# Fitting a helical minibinder to RimM

The binder covers a surface of strands and loops on ribosome maturation factor RimM from Shewanella denitrificans, where hydrophobic side chains lie beside charged ones, mostly acidic. The structures and binding outcomes here are computational estimates, and none has been measured.

Target sequence: MSDNQQPVVLGKLGSSHGIKGWLKITAYTDSVEGIFDYVPWLIKDQGVWREVKVTQWRFQGKAVVAELEGVTTREQAQMLTNCEIAILPEQMKELDDNDFYHRDLIGCEVTNVNGYNLGIVDQIVETGSNDVLLVKANAKDAFGKVERMIPFVTEQFIKQVDLQGKQIVVDWDPDF

Starting binder, 63 residues: SFLKRFDFSELKTPEEVRAAIRETERMIRDALRNAPPEERRGYMKESFKQLFALMELLKRLRQ

Structure prediction before any mutation:
Amino acid sequence: MSDNQQPVVLGKLGSSHGIKGWLKITAYTDSVEGIFDYVPWLIKDQGVWREVKVTQWRFQGKAVVAELEGVTTREQAQMLTNCEIAILPEQMKELDDNDFYHRDLIGCEVTNVNGYNLGIVDQIVETGSNDVLLVKANAKDAFGKVERMIPFVTEQFIKQVDLQGKQIVVDWDPDF
Amino acid sequence: SFLKRFDFSELKTPEEVRAAIRETERMIRDALRNAPPEERRGYMKESFKQLFALMELLKRLRQ
Repeated sequence: MSDNQQPVVLGKLGSSHGIKGWLKITAYTDSVEGIFDYVPWLIKDQGVWREVKVTQWRFQGKAVVAELEGVTTREQAQMLTNCEIAILPEQMKELDDNDFYHRDLIGCEVTNVNGYNLGIVDQIVETGSNDVLLVKANAKDAFGKVERMIPFVTEQFIKQVDLQGKQIVVDWDPDF
Repeated sequence: SFLKRFDFSELKTPEEVRAAIRETERMIRDALRNAPPEERRGYMKESFKQLFALMELLKRLRQ
């Protein structure tokens, strides 16, 4: 197989996490969550590269765990431990030209860590540092908010992103 | 101007800080609608910096 056509390795699937097929992620990117900017992934499964879709991910302490489409049991996840995660070189060029990750957040339901529904992402504001989610509050919001302005700072404020389910979990006071 | 800057040393109570937060939020919304596109990002940077600093101050005062 020619090395000229090899995918670019960005990390590795680690051990299984829990019983529902989640996997710990070893990322070689500068930030551990930065590997999720490069979806969809290729994984090297039994010597063969195949595409996988990340459906959710979250922080688990200092680690990051992810759910892959079609991987729903601990046994399935265990079969994938130590598989390399990669992308094609053309994916790197495309991501530099497009901001697909943040656009996928519009329409997500936002819930705080205590289960309160903060609203739905309506707009993303660029600030020259972290982007800010403008979250349109529900019409009957218990705190009287029309809108919430939540900085997209992973780990500190953003705790979980479920791209398939269109949900974000944040550590945010609902009265802000 | 789109941003009123608050002197944090003059904000002594949670109620005063909340009022400053609300005023900063109003200024952000006004700038989003009315600021010229080429100036908007600079206003947003400074406005959100103030907003989040005020929220942090409020958290400290409520403890």

Every mutation is in the binder, and each variant is built on and compared with the running best, initially this starting design.

## 1. R41->K and L51->D

In helix 2, R41 forms a salt bridge with target E126 and lies against T127 and G128, while L51 touches target M149. What do R41->K and L51->D do to affinity?

Result: They lower predicted affinity sharply and are dropped. No reliable binding position emerges. Placing a charged aspartate against methionine may be costly, though this variant alone cannot separate the mutations.

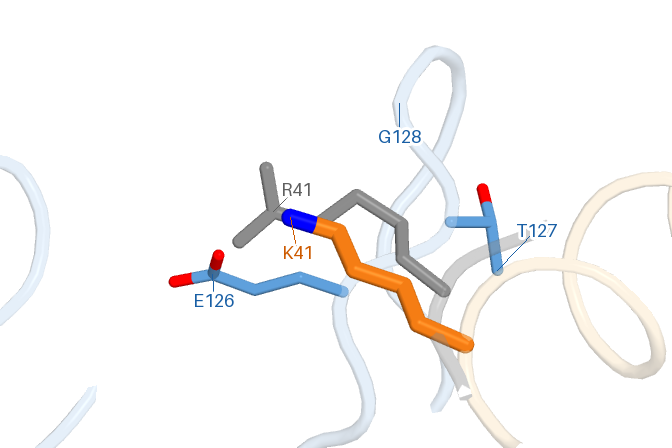
R41->K beside target E126, T127 and G128, with the old side chain gray, the new one orange and target residues blue. In every panel, a dashed line is a polar contact in that particular model; a bond that most other predictions lack is treated as absent in the text.

## 2. R41->K and S47->N

R41 pairs with target E126, whereas S47, also in helix 2, has no lasting target contact. With R41->K and S47->N, would the complex be more or less stable?

Result: About equally stable in the prediction, so neither is kept. Lysine preserves the salt bridge and the packing, which suggests that L51->D caused the previous loss.

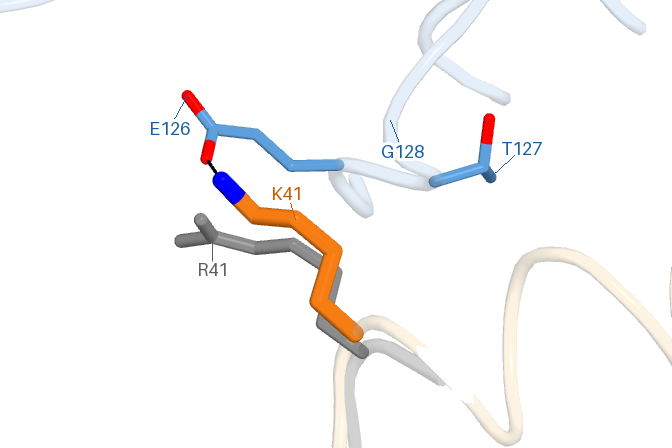
R41->K near target E126, T127 and G128.

## 3. R41->Y and L58->A

R41->Y replaces the partner of target E126, and L58->A shortens a helix 2 residue resting on target F176. Is this variant an upgrade or a downgrade?

Result: A large predicted downgrade, and it is discarded. The binder cannot be placed with confidence. Either the lost charge or the smaller hydrophobic side chain could be responsible.

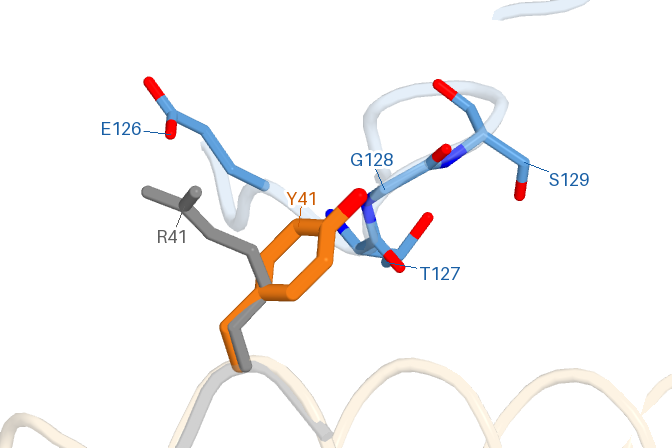
R41->Y overlaid on the earlier pose, with target E126, T127, G128 and S129.

## 4. R41->Y and M55->D

R41 bridges to target E126, and M55 in helix 2 sits against target W172 and F176. What would you expect R41->Y and M55->D to do to binding strength?

Result: Weaken it greatly, by prediction, so the running best stands. No dependable pose appears. Tyrosine cannot form the salt bridge, and aspartate is probably a poor neighbour for aromatic rings.

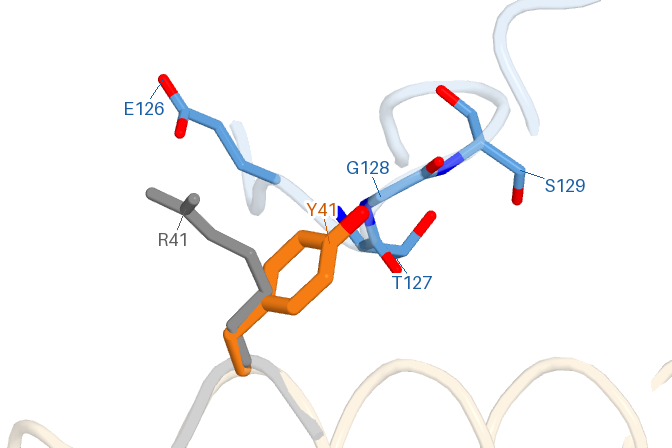
R41->Y laid onto the earlier pose, near target E126 through S129.

## 5. R18->M and R62->H

R18 in helix 1 forms a salt bridge with target D175, as R62 in helix 2 does with target D173. With R18->M and R62->H, does the variant bind less or more avidly?

Result: Far less avidly, as computed, and it is set aside. Its placement is uncertain. Removing both positive charges plausibly leaves this acidic loop without partners.

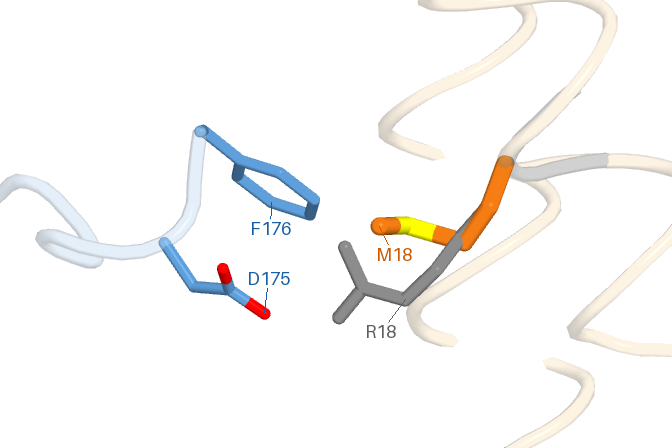
R18->M superimposed on the earlier pose, with target D175 and F176.

## 6. E15->A and L58->A

E15 in helix 1 makes no regular contact with the target, while L58 touches target F176. How do E15->A and L58->A affect recognition?

Result: Predicted recognition improves, and this becomes the running best. A58 still reaches target F176 and A15 stays off the interface, so the contacts do not explain the gain. Because A58 is tolerated here, R41->Y looks the likelier cause of the loss in variant 3.

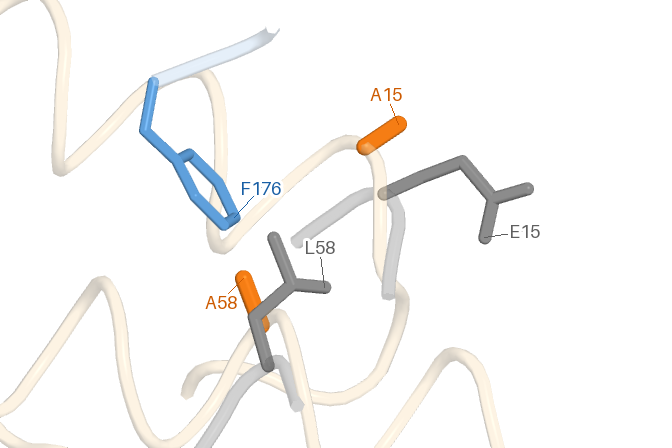
L58->A and E15->A, with target F176.

## 7. V17->A and K45->R

V17 in helix 1 has no consistent target partner, and K45 in helix 2 only grazes target T127. What do V17->A and K45->R do to affinity?

Result: They raise predicted affinity, and both carry forward. R45 now settles against target T127, while A17 gains no contact. Arginine's longer reach may help, but its effect is not isolated.

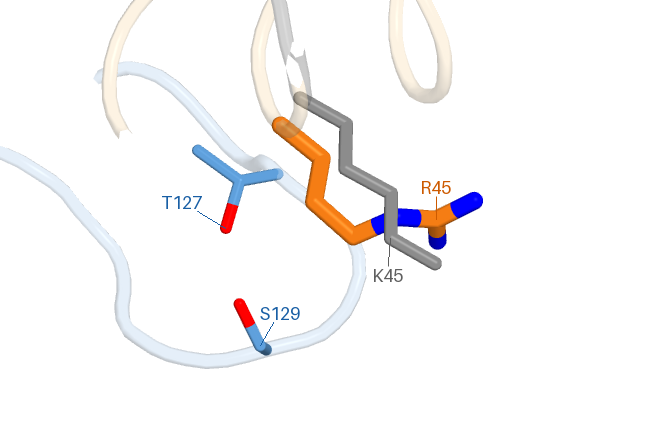
K45->R beside target T127 and S129.

## 8. R22->E and M55->I

R22 in helix 1 holds no steady contact, whereas M55 meets target W172 and F176. Would R22->E and M55->I make the complex more or less stable?

Result: More stable, as modelled, and both join the running best. I55 touches the same rings, E22 has no target partner, and binder R18 now lies near the like-charged target K145. These contacts offer no clear explanation, although the less flexible isoleucine might suit the aromatic patch.

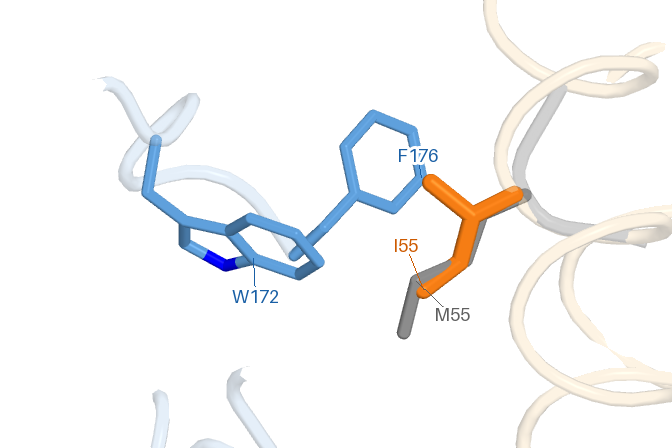
M55->I with target W172 and F176.

## 9. A31->V and M44->L

A31 in helix 1 does not regularly meet the target, while M44 in helix 2 covers target V125 and T127. Is A31->V with M44->L an upgrade or a downgrade?

Result: Neither; the prediction is a sideways move, and it is not adopted. L44 keeps both contacts and V31 adds none, so leucine seems an adequate substitute.

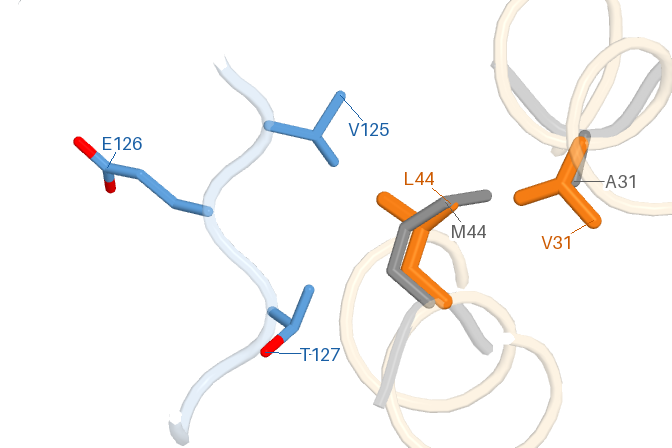
M44->L and A31->V, with target V125, E126 and T127.

## 10. D7->N and M44->L

D7 occupies a binder loop without steady target contact, and M44 rests on target V125 and T127. What, if anything, should D7->N and M44->L do to binding strength?

Result: Probably nothing, by prediction, so the running best stays. N7 has no target partner, and this time L44 only brushes target V125. Position 44 appears to allow somewhat looser packing.

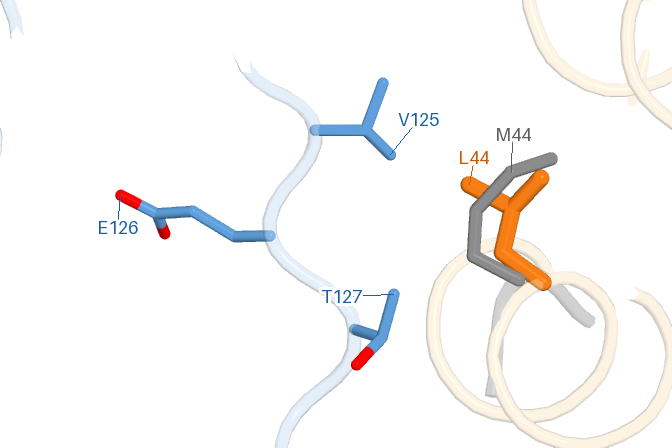
M44->L near target V125, E126 and T127.

## 11. R29->N and R62->K

In the running best, R29 in helix 1 forms a salt bridge with target E147, and R62 pairs with target D173 and D175. Does the variant with R29->N and R62->K bind less or more avidly?

Result: Less avidly in the prediction, and it is dropped. N29 makes a hydrogen bond to target E147 in place of the salt bridge, and K62 retains only target D175. Reduced charge pairing at either site could explain the decline.

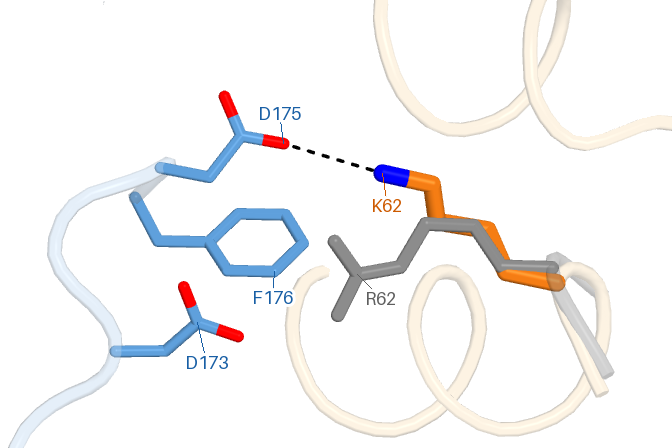
R62->K with target D173, D175 and F176.

## 12. R18->M and L51->G

R18, though near target K145, holds target D175 through a salt bridge and a backbone hydrogen bond, and leans on F176. L51 touches target M149. How do R18->M and L51->G affect recognition?

Result: Predicted recognition suffers badly, and neither is kept. No trustworthy pose is found. Methionine cannot reproduce arginine's polar bonds, while glycine removes packing and may loosen helix 2.

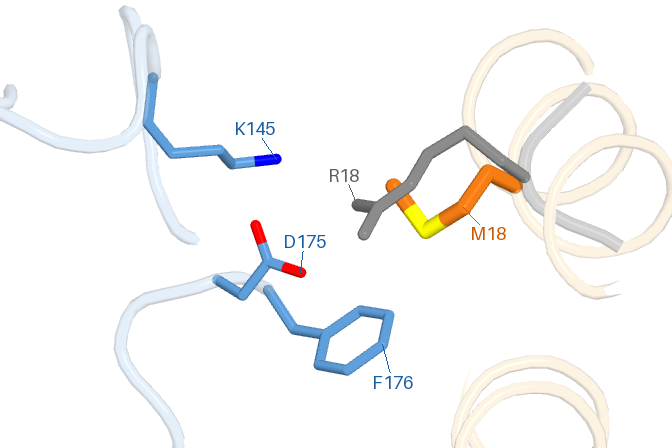
R18->M overlaid on the earlier pose, with target K145, D175 and F176.

## 13. L32->F and R45->E

L32 in helix 1 touches target V125, and R45 lies against target T127. What do L32->F and R45->E do to affinity?

Result: They lower computed affinity and are discarded. F32 touches target Q123 as well as V125, but E45 merely skims target T127 and S129. Lost packing, a negative charge near an acidic loop or the bulkier ring could each contribute.

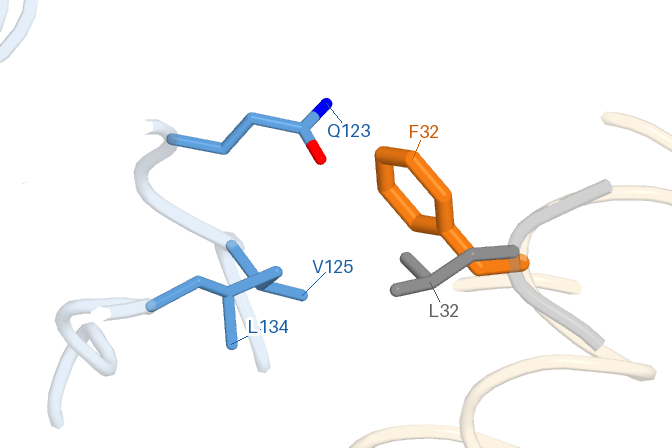
L32->F beside target Q123, V125 and L134.

## 14. R18->E and R45->K

R18 engages target D175 and F176, and R45 rests on target T127. With R18->E and R45->K, would the complex be more or less stable?

Result: Much less stable, as modelled, so the running best holds. The binder shifts: E18 has no lasting contact, K45 hardly reaches target T127, and binder R62 loses its bridge to target D173. Since earlier designs held their pose with K45, repulsion between E18 and target D175 is the likelier main cause.

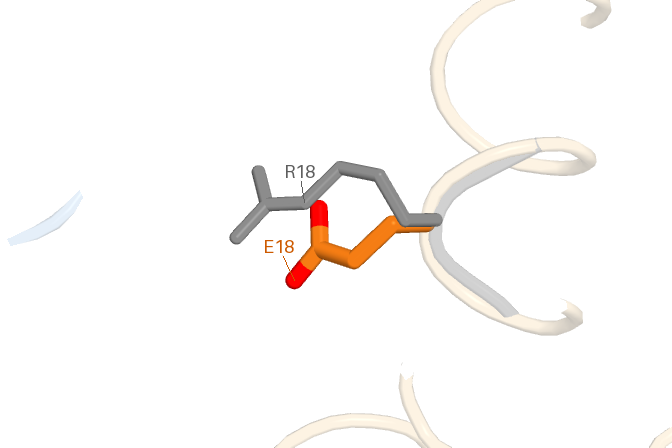
R18->E with the old binder laid onto the new pose and no target residue close enough to draw.

## 15. R45->N and F48->W

R45 touches target T127, while F48 in helix 2 nestles among target V125, T127, V132 and M149. Is R45->N with F48->W an upgrade or a downgrade?

Result: A large predicted downgrade, and it is rejected. N45 hydrogen-bonds to target S129. Binder W48 and M44 both lose target V125, and binder R41 loses target T127. Tryptophan may be too large and wedge its neighbours away, though losing R45 may also matter.

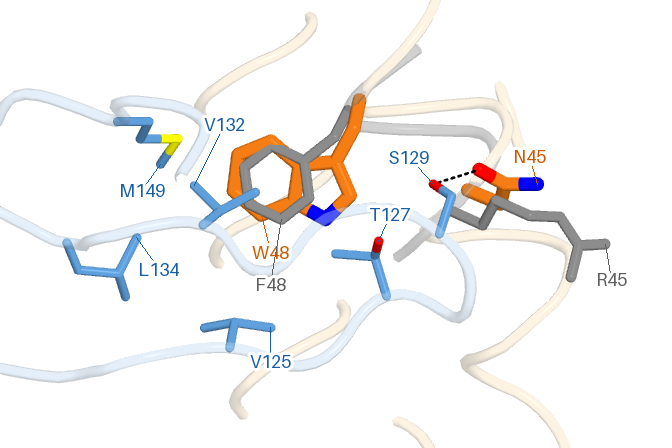
F48->W and R45->N among target V125, T127, S129, V132, L134 and M149.

## 16. R41->Y and R62->F

R41 pairs with target E126, and R62 with target D173 and D175. What would you expect R41->Y and R62->F to do to binding strength?

Result: Weaken it severely, by prediction, and neither is kept. The binder finds no convincing position, probably because neutral rings cannot replace the salt bridges at either end of helix 2.

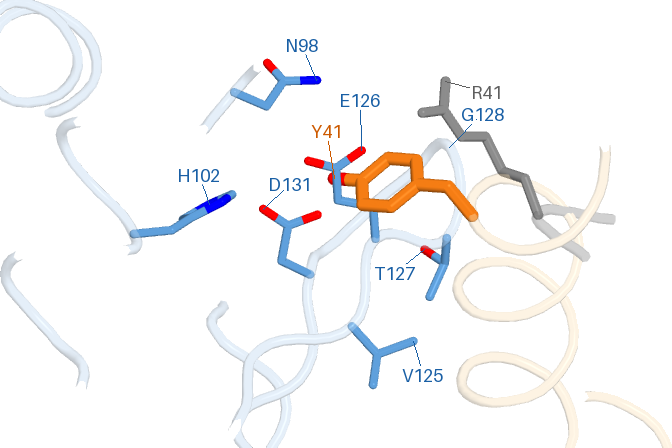
R41->Y laid onto the earlier pose, with target residues including V125, E126, T127 and G128.

## The overall best design

Variant 8 is the overall best, with predicted binding far better than the start. It carries E15->A, V17->A, R22->E, K45->R, M55->I and L58->A.

Final sequence: SFLKRFDFSELKTPAEARAAIEETERMIRDALRNAPPEERRGYMRESFKQLFALIELAKRLRQ

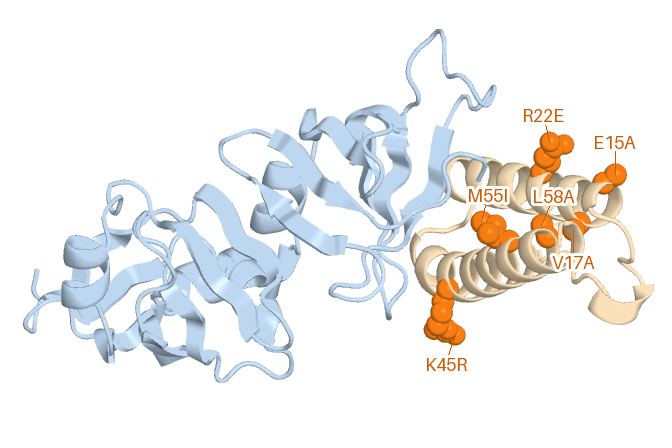
The final complex, with the target pale blue, the binder pale orange and side chains that differ from the start as orange spheres.

## What this target wants from a binder

The predictions favor a hydrophobic centre. Binder F48 and F52 cover target V132 and M149, with binder I28 and L51 also against M149, and binder L32 and M44 on target V125. Leucine also serves at position 44. Binder I55 meets target W172 and F176, and alanine suffices at position 58.

Around that centre, they favor complementary charges: binder R18 with target D175, R62 with target D173 and D175, R29 with target E147, E25 with target K145, and arginine or lysine at 41 with target E126. The best design also places R45 against target T127.

The predictions argue against removing the positive charge at binder positions 18, 41 or 62, putting aspartate at 51 or 55, glycine at 51 or tryptophan at 48, and shortening R29 or R45. Because the mutations came in pairs, each of these single-position lessons remains an inference.